# Editing a minibinder against a clostridial DUF2383 protein

The target is a DUF2383 domain-containing protein from Clostridia.

Target sequence: MKGNTIKDLNKFLTGIHMGGATFKDYLNKAENLKLKEELREIVESFKRHEEAITHRIEALGGNASDSLGIIGNISEAFEKLKLIPINKDSEVCEHAIKAMNMGIKNANKFLEENENMDESIMNDIKGVIKDYDNQLEKLNSIQKKLKEL

Starting binder: SDSDDAEDALLFLFQYLAQLLALHKMLRRERRAARRRPSPEIRAKIETTIVNIRFLIALIDDYATDDFNAGLIPPRIYRRTQRILRRVRRDL

All structures and outcomes here are computed predictions, and none has been measured in the laboratory.

## Trial 1: F55A

Q: F55, on the binder's second helix, lies against target N10, T14 and S65. What does cutting it back to alanine do?

A: The calculation strongly favors the edit, and this becomes the running best. A55 touches only target N10, but binder V51 now reaches target N63 and S65, and binder N52 gains a hydrogen bond to target D66. Removing the ring probably lets the helix settle closer.

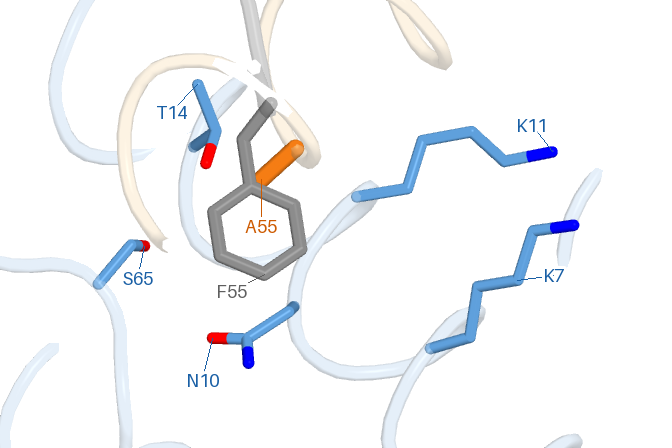
F55A near target N10, T14 and S65, with the old side chain gray, the new one orange and target residues blue. Each close-up shows one of several predicted models, with close polar atoms joined by dashes; a bond that most other predictions lack is treated as absent in the text.

## Trial 2: K45R

Q: Binder K45, earlier on the same helix, has no consistent partner on the target. Does arginine make a difference?

A: It is predicted to be beneficial and is carried forward. R45 only grazes target L68, so the contacts offer little explanation.

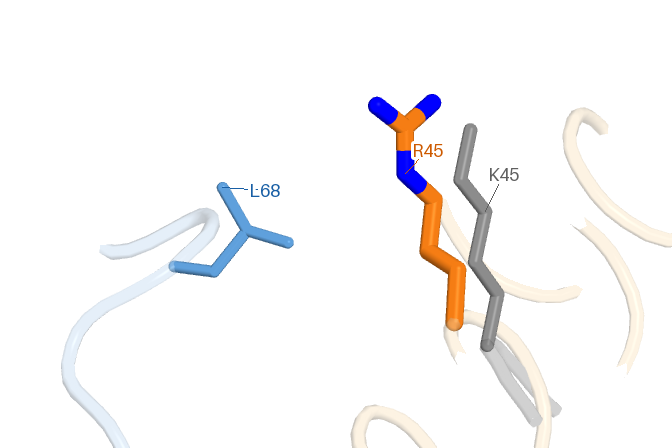
K45R beside target L68.

## Trial 3: F14W and R45F

Q: In the running best, first-helix F14 makes no lasting contact, while R45 brushes target L68. What if they become tryptophan and phenylalanine?

A: The pair is disfavored by the calculation and dropped. W14 rests on target A77 and L81, and F45 on target L68. These added hydrophobic contacts do not explain the setback, and neither edit can be singled out.

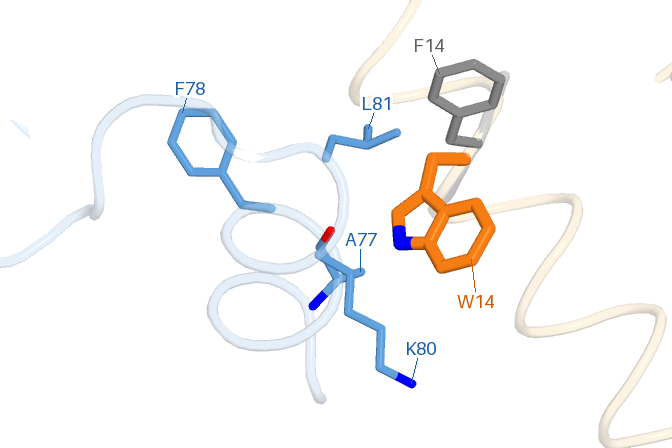
F14W with target A77, F78, K80 and L81.

## Trial 4: L11W

Q: L11, on the binder's first helix, meets hydrophobic target residues F78 and L83. How does tryptophan fare here?

A: The edit is predicted to be neutral, so leucine stays. W11 spreads across target S75, F78, I84 and I86. This patch seems to accommodate extra bulk without rewarding it.

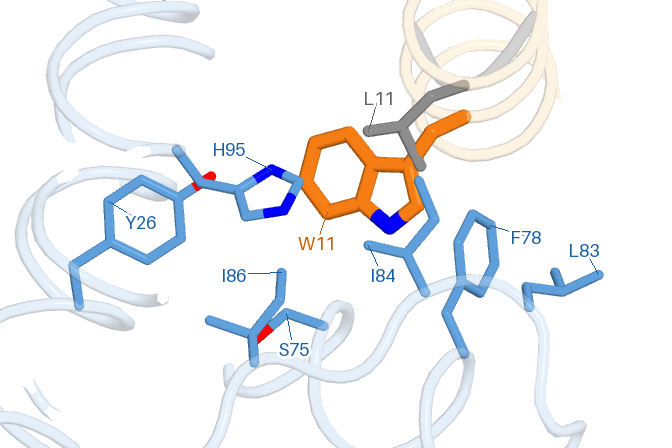
L11W among target S75, F78, L83, I84 and I86.

## Trial 5: L59Q

Q: Binder L59, on the second helix, sits against target K11 and T14. What follows from swapping in polar glutamine?

A: The swap is predicted to be strongly deleterious and is discarded. Q59 only skims target K11, G15 and N106. Leucine probably covers the nonpolar parts of the lysine and threonine better than an amide can.

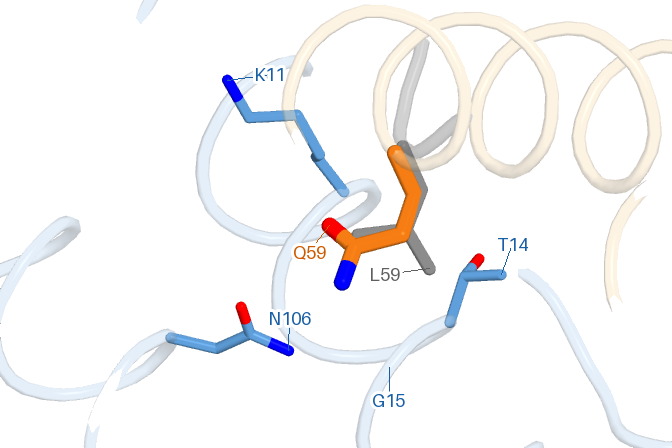
L59Q with target K11, T14, G15 and N106.

## Trial 6: A55Q

Q: Binder A55 touches target N10. How does glutamine, longer and able to form hydrogen bonds, compare?

A: It is heavily disfavored by the calculation, and alanine remains. Q55 still meets target N10, but binder V51 loses target N63 and S65, and binder M26 loses target G69. Like the original phenylalanine, glutamine may prop the binder away from this loop.

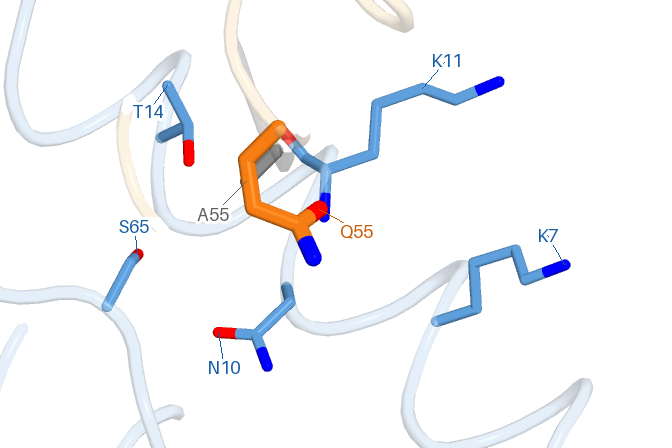
A55Q near target N10, T14 and S65.

## Trial 7: D66E

Q: The binder's D66, late in the second helix, forms a salt bridge with target K109. What does lengthening it to glutamate do?

A: The predicted effect is neutral, and the running best stands. E66 pairs with target K105 instead, apparently an even trade between lysines.

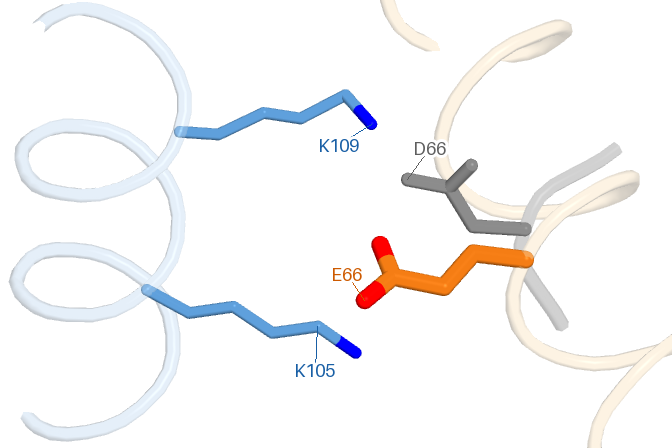
D66E with target K105 and K109.

## Trial 8: M26R and A55L

Q: First-helix M26 lies on target loop residues L68 and G69, and binder A55 on target N10. What happens with arginine and leucine in their places?

A: The calculation strongly disfavors the pair, and neither is kept. R26 makes only faint contact with target I71, while L55 meets target S65, which binder V51 and N52 both lose. A poorer fit along the loop is the likely cause, and either edit could contribute.

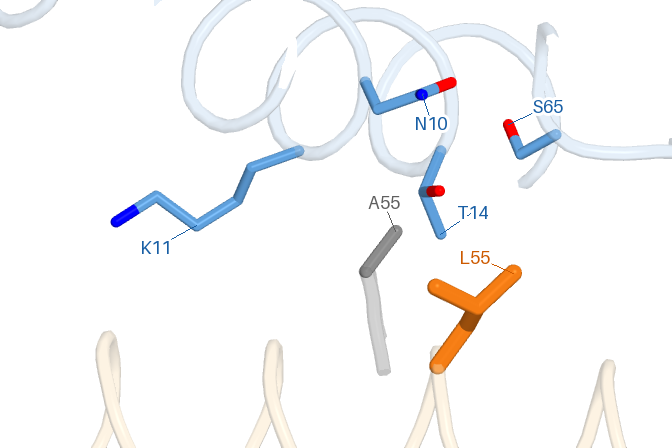
A55L near target N10, T14 and S65.

## Trial 9: M26H

Q: Suppose binder M26 alone changes, to histidine. How does that suit its site on target L68 and G69?

A: Histidine is predicted to be highly deleterious, so methionine stays. H26 has no stable contact with the target. The shorter, polar ring probably cannot follow the loop as flexible methionine does.

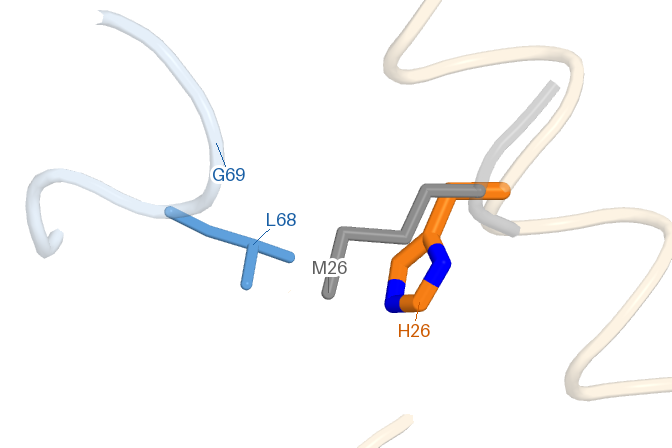
M26H beside target L68 and G69.

## Trial 10: Q19L

Q: First-helix Q19 nestles against target M18, I70 and I74 and hydrogen-bonds to the backbone of target I71. What does leucine do here?

A: The edit is strongly disfavored by the calculation and set aside. L19 touches target M18, I70 and N73, but its side chain cannot form a hydrogen bond. Despite the hydrophobic surroundings, the loop backbone appears to need a polar partner.

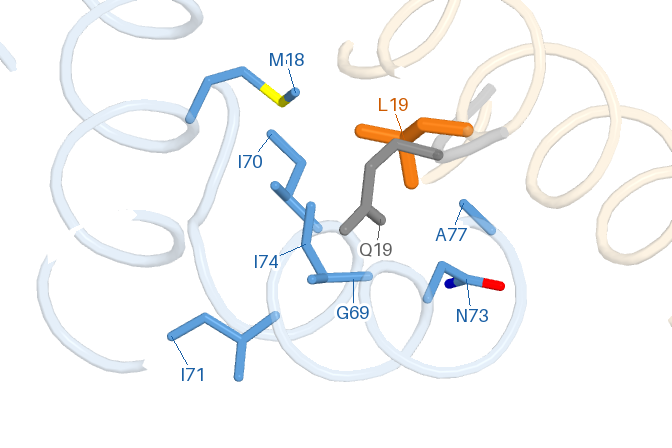
Q19L among target M18, I70, I71, N73 and I74.

## Trial 11: M26W

Q: Back at target L68 and G69, what if binder M26 becomes a large, mostly hydrophobic tryptophan?

A: This too is predicted to be strongly deleterious and is not retained. W26 finds no consistent contact. Together with histidine, this suggests that rigid rings fit the site poorly, even when hydrophobic.

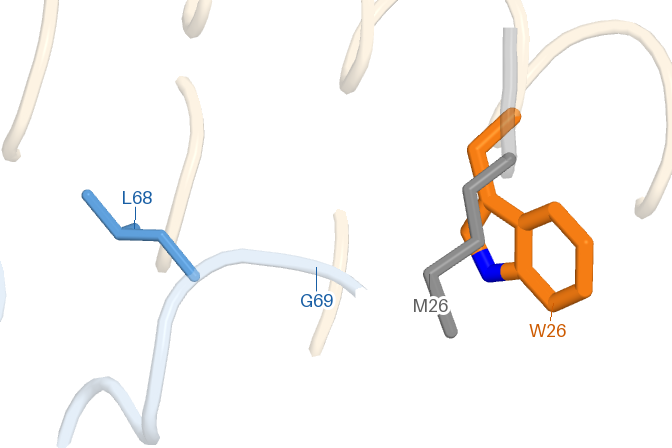
M26W beside target L68 and G69.

## Trial 12: L56Q

Q: L56, on the binder's second helix, leans on target T14. How does glutamine perform there?

A: The calculation disfavors it, and leucine is kept. Q56 just brushes target T14 and M18. As at binder position 59, the likely cost is lost nonpolar packing, though the penalty is smaller.

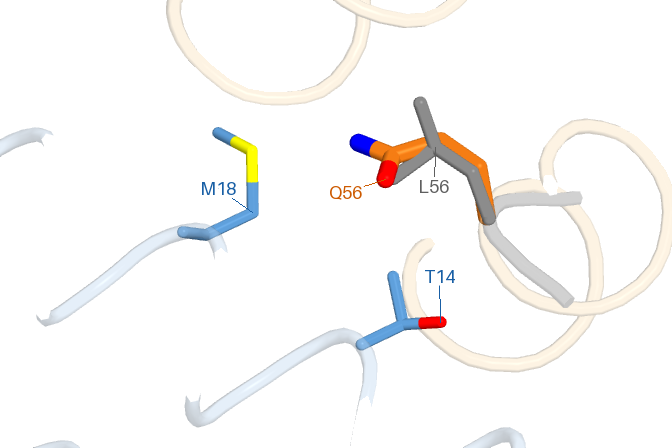
L56Q with target T14 and M18.

## Trial 13: N52D and A58L

Q: Second-helix N52 touches target S65 and hydrogen-bonds to target D66, including its backbone. Binder A58 meets target K11. What if they become aspartate and leucine?

A: Together they are predicted to be deleterious, and both are dropped. D52 keeps the backbone bond but puts a negative charge beside target D66, while L58 reaches target K7 and K11. Repulsion is a plausible cause, although neither edit is tested alone.

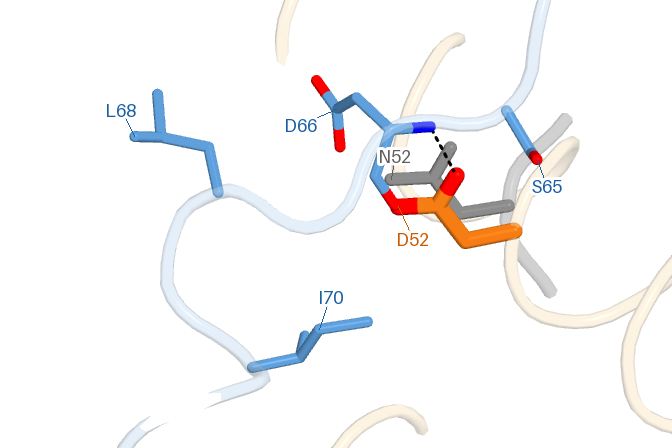
N52D with target S65, D66, L68 and I70.

## Trial 14: Q15M

Q: First-helix Q15 hydrogen-bonds to target T22 and lies against target I74 and F78. What does methionine change?

A: The result is predicted to be neutral, so glutamine stays. M15 keeps the hydrophobic contacts without the hydrogen bond, and binder F14 picks up target L81. This bond seems more dispensable than the one from binder Q19.

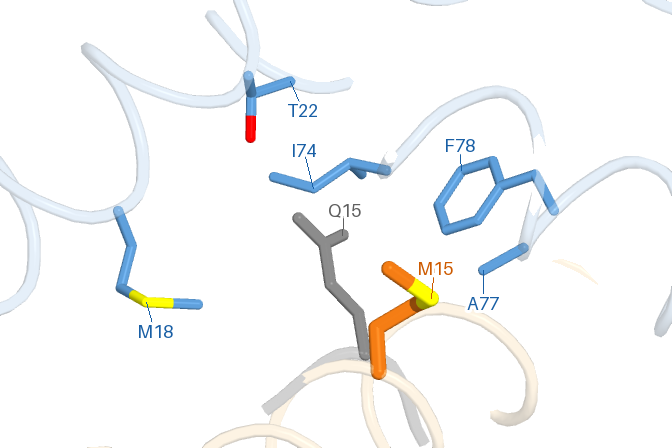
Q15M near target T22, I74 and F78.

## Trial 15: Q19M and A55L

Q: Binder Q19 bonds to the target I71 backbone, and binder A55 sits by target N10. How do methionine and leucine fare in their places?

A: The combination is heavily disfavored by the calculation and discarded. The binder changes its seating, with M19 against target M18, I74 and F78, and L55 against target N10. The backbone bond disappears, and binder V51 and N52 lose target S65. Both edits may loosen the hold on the loop.

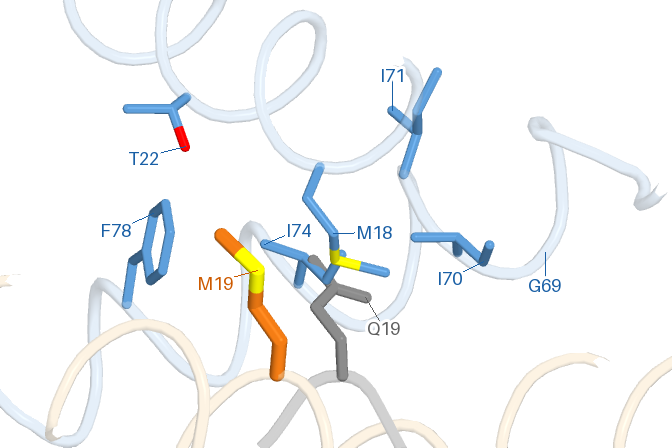
Q19M among target M18, I70, I71, I74 and F78.

## Trial 16: D8A and Y63N

Q: First-helix D8 forms a salt bridge with target K98, and second-helix Y63 rests on target M102. What comes of shrinking them to alanine and asparagine?

A: The pair is favored by the calculation and joins the running best. A8 still touches target K98 without the salt bridge, N63 grazes target M102 and N106, and binder D67 gains a salt bridge to target K105. That bridge also appears in disfavored variants, so the contacts do not settle the reason, and neither edit can take sole credit.

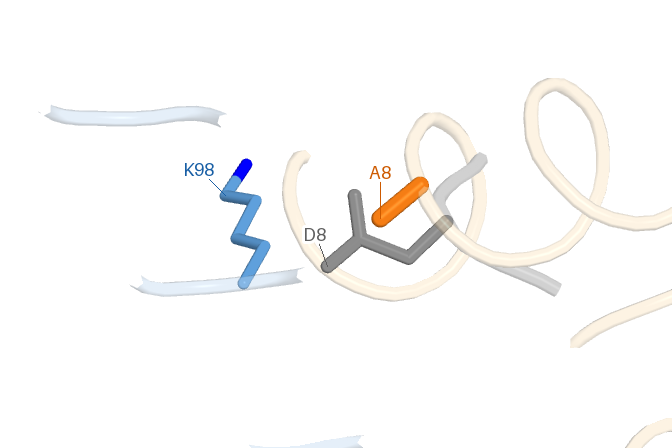
D8A beside target K98.

## Trial 17: Q19I and A55D

Q: Binder Q19 now bonds to the backbone of target G69 and I71, while binder A55 still meets target N10. What do isoleucine and aspartate do there?

A: They are predicted to be strongly deleterious, leaving the running best unchanged. I19 contacts target M18, I74 and F78 without the backbone bonds. D55 hydrogen-bonds to target S65, but binder V51 loses target N63. Lost anchoring and added bulk could both be responsible.

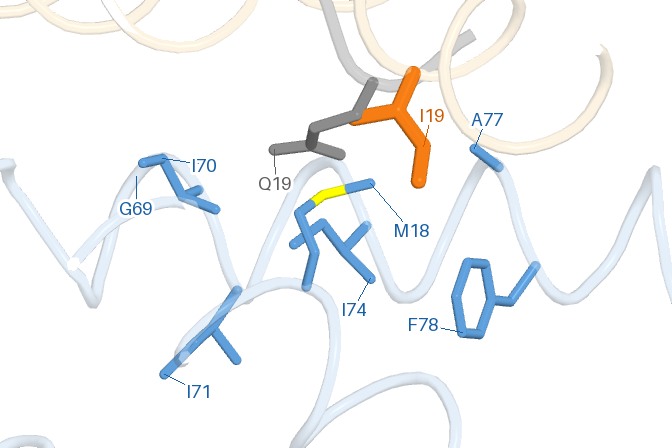
Q19I among target M18, G69, I71, I74 and F78.

## The best design and what the target wants

The overall best carries F55A, K45R, D8A and Y63N. The calculation strongly favors it over the start and models its interface with confidence.

Final binder: SDSDDAEAALLFLFQYLAQLLALHKMLRRERRAARRRPSPEIRARIETTIVNIRALIALIDDNATDDFNAGLIPPRIYRRTQRILRRVRRDL

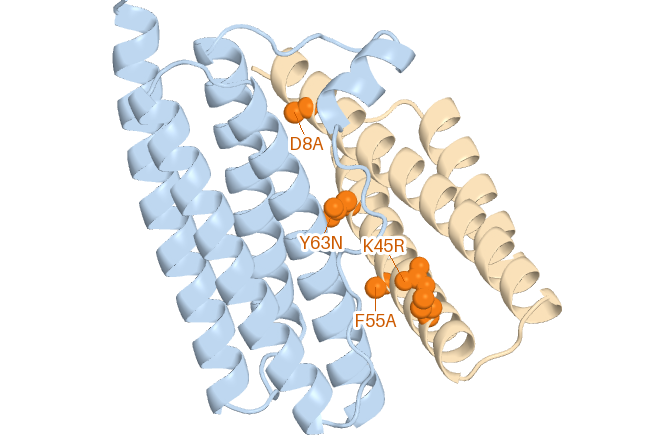
The final complex, with the target pale blue, the binder pale orange and side chains that differ from the start as orange spheres.

Above all, the predictions favor a close fit along the target loop from N63 to I71. On the binder, that means a small alanine at 55, glutamine at 19 to bond with the loop backbone, and probably neutral asparagine at 52. Flexible methionine is preferred at 26, although its loop contact is not consistent in the final model.

Binder L56 and L59 supply nonpolar packing around target K11 and T14. Binder L11 and Q15 cover target F78 and tolerate the hydrophobic replacements tried. Binder F12 and Y16 meet target M102 and M18, respectively, but are never varied. The binder's acidic D62, D66 and D67 pair with target lysines K11, K109 and K105.

The predictions argue against larger side chains at binder position 55, rings at 26, hydrophobic replacements at 19, glutamine at 56 or 59, and possibly a negative charge at 52. Extra contact alone is no guide: a smaller side chain can be favored when it lets its neighbors reach the target.